Researcher: What draws my eye on this target, a lipocalin-like domain-containing protein from Cytophagales, is a lysine on a helix: a positive charge set among mostly greasy side chains. Here are the starting sequences, each numbered sequentially along the chain shown.
Target: MKNIILAIFFLSLFFSCRPEFEDIRQPESRSAGLSGTWTLSSVFQVDEKAVSKGYPDFVQRIELTEKAGFNDYQLVLNQNSDGRPTSFEEVNSDAPEIIGITSGTWTLDDPDYPQELTFTNEAGKSFTMKISTYLGLAEGELNLSFSRIVDDEPIVTYEYKFVK
Starting nanobody: QVQLQESGGGLVQPGGSLRLSCAASGSSRVFLLMGWYRQDPGKGRELVALINDDGNTFYAGSVKGRFTISRDNAKNTVYLEMSSLKPEDTAVYYCNALAYVGGGGTKQFWGQGTQVTVSS

Modelled complex:
């Protein structure tokens, strides 16, 4: 619509300082919403064979949070001033490892609509997790998952819920 | 290493009862899920019953109402009380247990199996 474009252009001429309009031209990367200090809230193991066979929920999904000692795990995801991923840090005292790399850099498969986070140390060892859902991210909930693959099929999926 | 040892199998007449036991050794860890599977020669292994560490149970439809699974977490032992046994219950019965292992994962452990034969 030609009138909408003209109105936006007309508004930019009337303001000497308009920080809000500078942000309007470029939607913020979704990576800015992923950064922060994330505290692990829950861990579930999903047995994909049990899912496919329609077994009861307590067989399909096994809650590991307290039973495996994940209570004190944090994931620190840093960004630069442009909202792009930089460093990460795994902070765990008695908690089991998830990533298995204490610190390094994190990257996204797609900077605008990421589906995967990849963690890499200085030695080049890497580990990738999926963003299982964006539901709750605006409310400070990050949902990540990792699947073990055998013969091109996922057999076990770990679901991690983080909060900040 | 965790080892599972089944006992209590044998030969029984139709309508009879057996109690299977499976004790885990080599670890003091609590098992998240324990259960029983069975296998006929030439067939796939089928789930019989499962119990979690909170006492939730699941039974295959073919055994529901006749079999009862229970566990003693202090002894890391799972039991299967089998009653009203039928010839089609004849199988090798395998104990299964799921536990945490180092590195933030879980692992399944299997027993060697115990034969149950229901025959006149």
How does the nanobody meet that lysine, and what surrounds it?

Modeller: The lysine is the target's Lys67, and the nanobody's Asp53 forms a salt bridge with it. Around that pair the contacts are mostly greasy. The binder's Leu32 lies against the target's Ile62 and Lys67, its Leu33 against the target's Phe58, and its own Phe58 against the target's Tyr55, Pro56 and Phe58. In the third loop, Leu98 touches the target's Ile62, Tyr100 touches Ala68, and Thr106 hydrogen-bonds to Gln45. All of this is computed, structures and outcomes alike; no binding measurement supports any of it.

Researcher: Take the first variant: tryptophan in place of Leu32 and serine in place of Phe58, both on the binder. Is it likely to gain or lose affinity for the target?

Modeller: Likely to lose it, and by a large margin, according to the prediction. The incumbent stays. Leu32 had covered the target's Ile62 and Lys67, while Phe58 had covered Tyr55, Pro56 and Phe58. The model settles on no reliable placement for the variant, so its contacts can't explain the drop. Serine is small and polar, which probably suits that greasy patch poorly, but the two mutations can't be separated here.

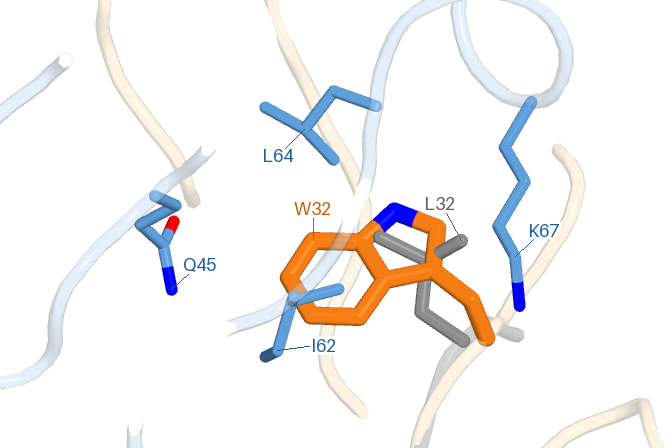
Tryptophan in place of the binder's Leu32, with the old side chain in gray, the new one in orange and the target's Gln45, Ile62, Leu64 and Lys67 in blue. Dashes in these pictures mark polar contacts in a single prediction; the text goes by what most predictions agree on, which may be fewer bonds.

Researcher: Next, phenylalanine in place of Asp54 and phenylalanine in place of Tyr100. Might this variant be expected to bind the target more poorly?

Modeller: Yes, plainly poorer binding is predicted, so the incumbent is kept. Yet the contacts look richer. Asp54 had no steady partner, and Phe54 now lies on the target's Lys67. Residue 100 keeps Ala68 and adds the target's Phe70 and Pro96. The contacts don't account for the result. One possible cost is the loss of an acid close to a lysine.

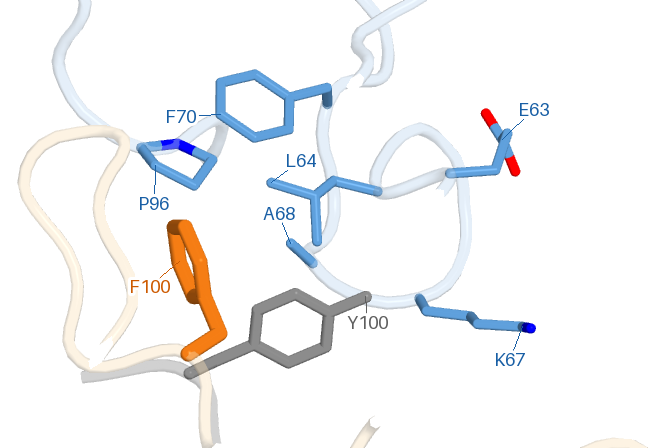
Phenylalanine in place of the binder's Tyr100, near the target's Glu63, Leu64, Lys67, Ala68, Phe70 and Pro96.

Researcher: Consider valine in place of Asp53 together with isoleucine in place of Leu98. Does the pair raise, lower or preserve binding?

Modeller: It lowers it, with a large predicted loss, and the incumbent holds. Asp53 had made the salt bridge to the target's Lys67, and valine has no charge with which to replace it. That may be part of the cost. Leu98 had touched the target's Ile62, and isoleucine is a close relative, but the variant has no dependable modelled pose to show what either new side chain does.

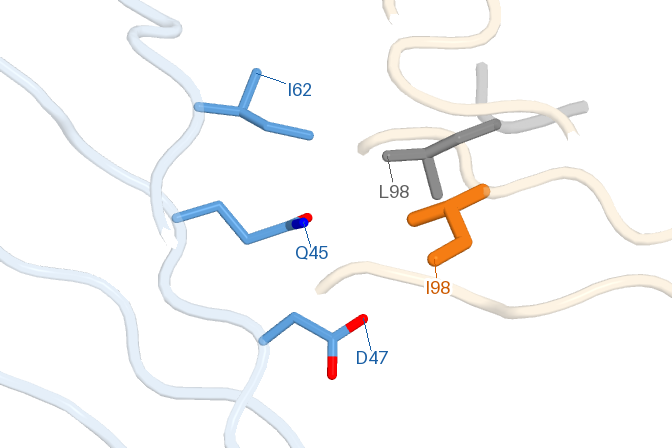
Isoleucine in place of the binder's Leu98, with the target's Gln45, Asp47 and Ile62.

Researcher: Tell me whether valine in place of Asn56, with phenylalanine in place of Leu98, affects how the binder binds.

Modeller: It seems to: predicted binding weakens greatly, and the incumbent is unchanged. Asn56 had rested on the target's Phe58 and Leu98 on its Ile62. Again the modelled placement is too uncertain to read contacts from, so I can't say which mutation matters more, or why.

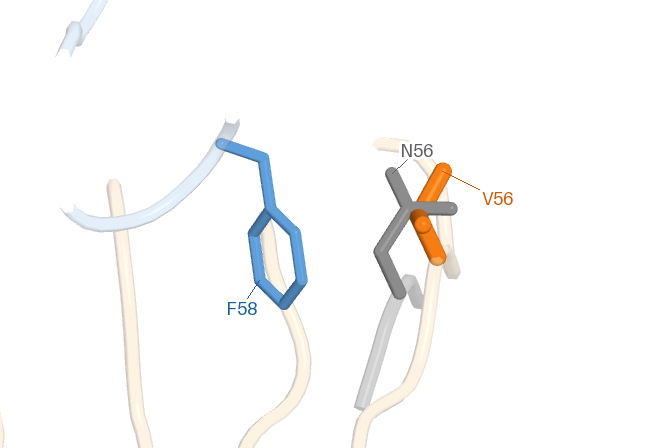
Valine in place of the binder's Asn56, beside the target's Phe58.

Researcher: Does the variant with isoleucine in place of Asn52 and aspartate in place of Phe58 retain less affinity than the incumbent?

Modeller: Yes, it is predicted to retain far less, so neither mutation is carried forward. Asn52 had touched the target's Phe58, and the binder's Phe58 had spread over Tyr55, Pro56 and that same Phe58. Aspartate would put a negative charge against this largely nonpolar patch, a likely penalty. The variant's own pose is unreliable, though, and the share due to Ile52 is unknown.

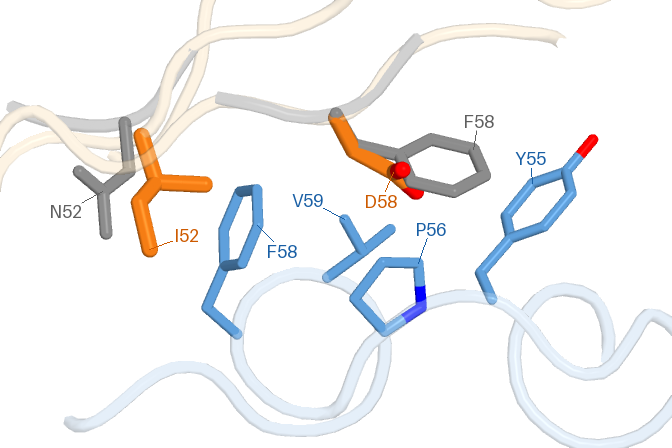
Aspartate in place of the binder's Phe58 and isoleucine in place of its Asn52, laid onto the earlier design's pose, with the target's Tyr55, Pro56, Phe58 and Val59.

Researcher: Now histidine in place of Asn56 and leucine in place of Gly105. What does that do to affinity for the target?

Modeller: It leaves it about unchanged, by prediction, and the incumbent stays. His56 keeps Asn56's contact with the target's Phe58. Gly105 had only grazed the target's Tyr158, whereas Leu105 lies firmly against it. Leu33 also reaches Ile62, and Thr106 gains hydrogen bonds to Tyr158 through both its backbone and its side chain. Why these additions bring no predicted benefit isn't clear from the contacts.

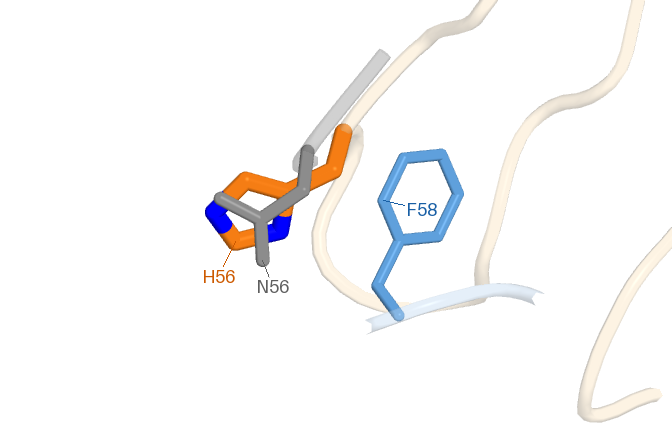
Histidine in place of the binder's Asn56, beside the target's Phe58.

Researcher: Back to the lysine. With tryptophan in place of Asp53 and valine in place of Leu98, is the variant likely to gain or lose affinity?

Modeller: Likely to lose a great deal, the model suggests, and the incumbent survives. Tryptophan is large and uncharged, so it can't restore Asp53's salt bridge to the target's Lys67. That fits the loss seen with valine there, but residue 98, which had touched the target's Ile62, changes in both variants. With no trustworthy pose, the blame stays shared.

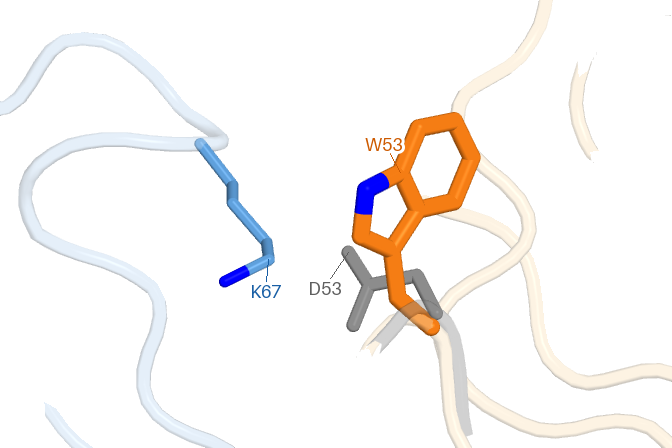
Tryptophan in place of the binder's Asp53, beside the target's Lys67.

Researcher: Methionine in place of Phe58, plus leucine in place of Gly103. Might this variant be expected to bind more poorly?

Modeller: No; better binding is predicted, and it becomes the new incumbent. Met58 keeps all three of Phe58's partners on the target: Tyr55, Pro56 and Phe58. Gly103 had scarcely met the target's Glu97, and Leu103 now lies against it. Tyr100 picks up Phe70 and Pro96, and Thr106 adds a backbone hydrogen bond to Tyr158. The extra nonpolar surface at 103 may help, but the gain belongs to the pair.

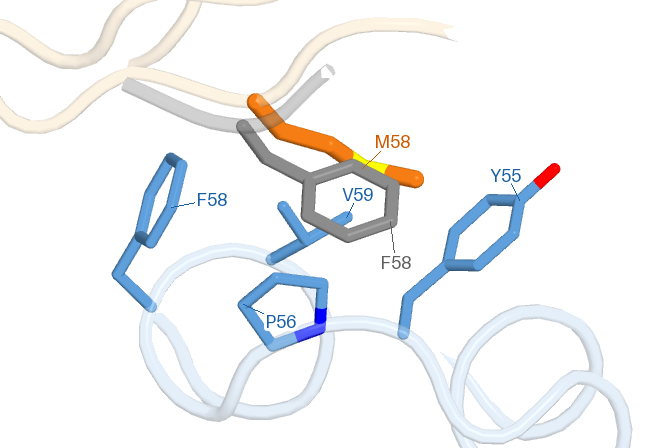
Methionine in place of the binder's Phe58, with the target's Tyr55, Pro56, Phe58 and Val59.

Researcher: On that new incumbent, consider tryptophan in place of Leu32, this time alone. Does it raise, lower or preserve binding?

Modeller: It lowers it, and the predicted loss is large, so Leu32 stays. In this incumbent, Leu32 touches the target's Ile62, Leu64 and Lys67. Trp32 keeps Ile62 and Lys67, but exchanges Leu64 for Ala68. With nothing else changed, the loss belongs to this mutation. Tryptophan's bulk is probably a poor fit where leucine sits.

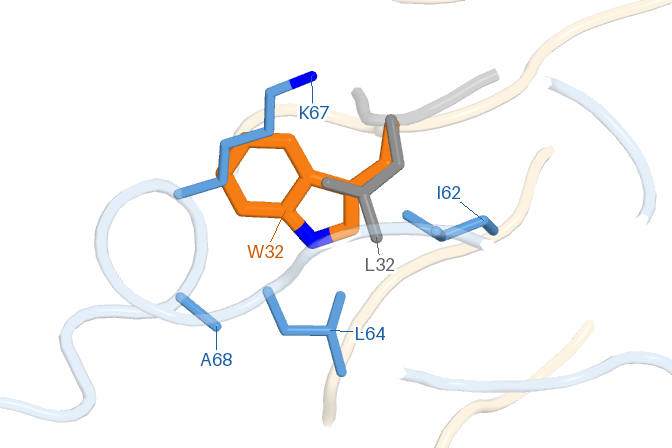
Tryptophan in place of the binder's Leu32, with the target's Ile62, Leu64, Lys67 and Ala68.

Researcher: Tell me whether histidine in place of Leu32, with tryptophan in place of Met58, affects binding.

Modeller: It seems to: binding is predicted to weaken greatly, and the incumbent remains. Leu32 had covered the target's Ile62, Leu64 and Lys67, and Met58 had covered Tyr55, Pro56 and Phe58. Histidine is more polar than leucine, which may count against it in the first spot. No firm pose emerges, so the effect of Trp58 can't be judged separately.

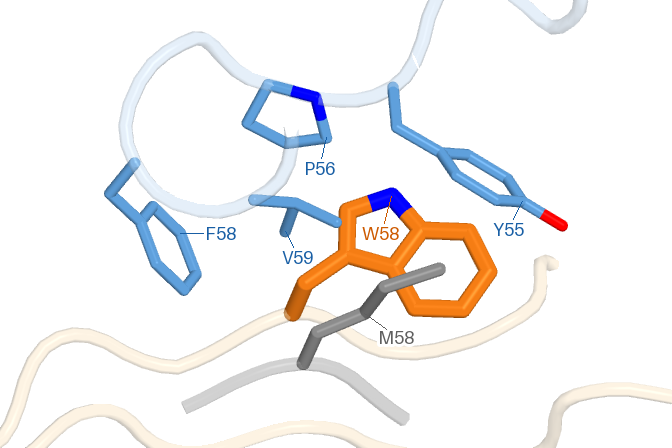
Tryptophan in place of the binder's Met58, with the target's Tyr55, Pro56, Phe58 and Val59.

Researcher: Does phenylalanine in place of Thr106, on its own, leave less affinity than the incumbent has?

Modeller: Yes, plainly less, by prediction, so threonine stays. Thr106 hydrogen-bonds to the target's Gln45 and lies against it, while its backbone bonds to Tyr158. Phe106 keeps the backbone bond and gains greasy contact with Leu64 and Ala68, but phenylalanine has no hydroxyl, and the bond to Gln45 goes. Tyr100 also lets go of Leu64. Losing that polar partner is the likeliest reason.

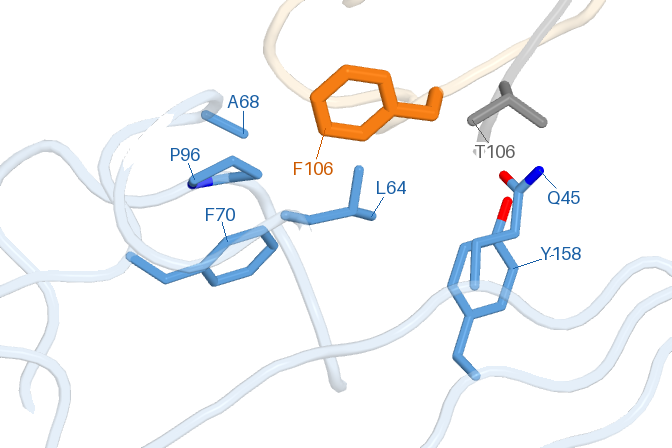
Phenylalanine in place of the binder's Thr106, with the target's Gln45, Leu64, Ala68, Phe70, Pro96 and Tyr158.

Researcher: Phenylalanine in place of Tyr100 returns, now by itself. What does it do to affinity for the target?

Modeller: It raises it, in the model's estimate, and this variant becomes the incumbent. Phe100 holds the same target residues as Tyr100: Leu64, Ala68, Phe70 and Pro96. Leu33 also gains Ile62. The surroundings are nonpolar and the tyrosine had no hydrogen bond there, so shedding the hydroxyl probably helps. The earlier loss with this mutation came alongside Phe54, which puts suspicion on Phe54, though the incumbent was different then.

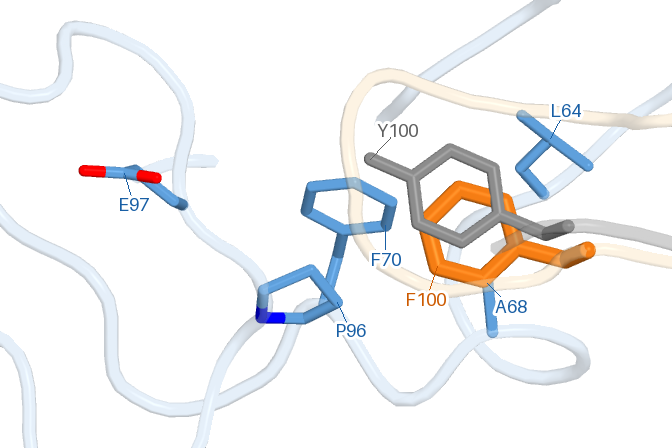
Phenylalanine in place of the binder's Tyr100, with the target's Leu64, Ala68, Phe70, Pro96 and Glu97.

Researcher: An acid near the lysine is tempting. With glutamate in place of Leu32 and proline in place of Gly105, is affinity likely to rise or fall?

Modeller: Likely to fall, and far, by prediction; the incumbent stands. Leu32 touches the target's Lys67, but also its Ile62 and Leu64, where a charge is probably unwelcome. Gly105 had only brushed Arg148 and Tyr158. The variant's pose is too uncertain to show whether Glu32 reaches the lysine, or how much Pro105 contributes.

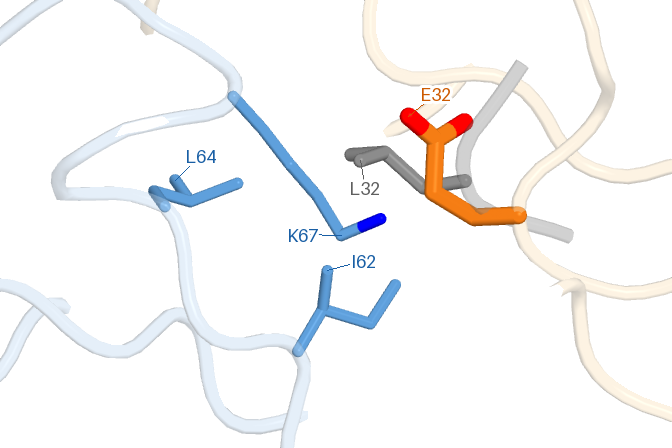
Glutamate in place of the binder's Leu32, with the target's Ile62, Leu64 and Lys67.

Researcher: Might arginine in place of Leu33, with phenylalanine in place of Asn56, be expected to bind more poorly?

Modeller: Yes, much poorer binding is expected from the model, and the incumbent is retained. Leu33 had rested on the target's Phe58 and Ile62. Arg33 loses Phe58 and only skims Val59 and Ile62, while Phe56 keeps Asn56's contact with Phe58. A charged side chain among greasy neighbours is a plausible cause, though Phe56 isn't cleared.

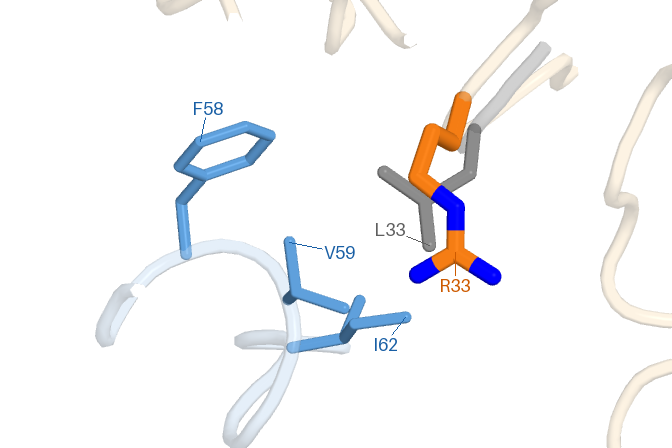
Arginine in place of the binder's Leu33, with the target's Phe58, Val59 and Ile62.

Researcher: Consider glutamate in place of Gly104 and serine in place of Thr106. Do they raise, lower or preserve binding?

Modeller: They raise it, by prediction, and the variant takes over as the incumbent. Residue 104 keeps its backbone hydrogen bond to the target's Arg148. Ser106 keeps the bond to Gln45 and the backbone bond to Tyr158, but gives up contact with Leu64. Leu103 adds Gly100. Glutamate's negative charge near Arg148 may help, although no side-chain contact between them appears, and the two mutations aren't separated.

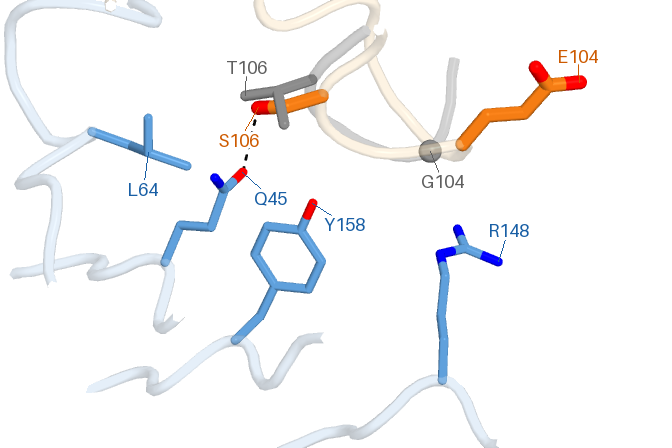
Serine in place of the binder's Thr106 and glutamate in place of its Gly104, with the target's Gln45, Leu64, Arg148 and Tyr158.

Researcher: Which design stands as the overall best?

Modeller: This last incumbent, predicted to bind far better than the start. It carries Met58, Phe100, Leu103, Glu104 and Ser106.
Final nanobody: QVQLQESGGGLVQPGGSLRLSCAASGSSRVFLLMGWYRQDPGKGRELVALINDDGNTMYAGSVKGRFTISRDNAKNTVYLEMSSLKPEDTAVYYCNALAFVGLEGSKQFWGQGTQVTVSS

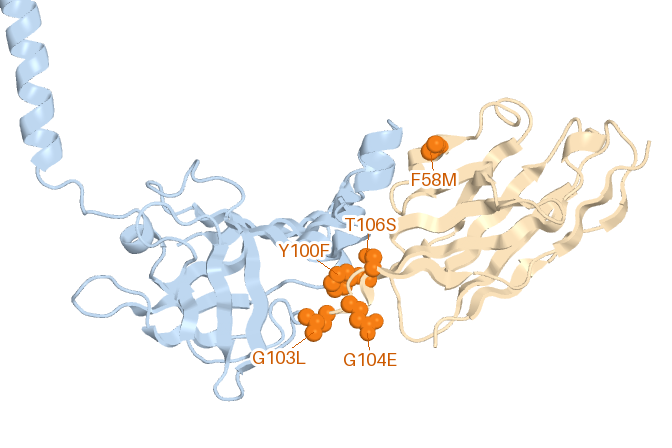
The whole final complex, with the target in pale blue, the binder in pale orange and the side chains that differ from the start as orange spheres.

Researcher: So what does this target want from a binder?

Modeller: The predictions favor a greasy surface with a few well-placed polar groups. At 32 they favor leucine, against the target's Ile62, Leu64 and Lys67: tryptophan alone costs a lot, and histidine and glutamate appear only in losing pairs. Leucine also suits 33, where arginine falls in a losing pair. At 58, methionine or phenylalanine covers Tyr55, Pro56 and Phe58, while serine, aspartate and tryptophan all sit in losing pairs.

In the third loop, phenylalanine at 100 is the clearest gain, set against Leu64, Ala68, Phe70 and Pro96. Leucine at 103 and glutamate at 104 come with gains, each alongside another mutation. Position 106 favors a small hydroxyl side chain, serine or threonine, that bonds to Gln45; phenylalanine there weakens binding.

For Lys67, keep the acids. Asp53 holds a salt bridge to it throughout the incumbents, and Asp54 forms one in the final design. Replacing either coincides with a loss, though never in isolation. Leucine at 98 is also the safer choice, with the same doubt, since every replacement there came with a second mutation. Position 56 looks more forgiving: histidine holds level beside Leu105, but valine and phenylalanine appear in losing pairs. Above all, avoid bulk at 32 and be wary of charge on the greasy patch. More contacts alone don't guarantee a better prediction.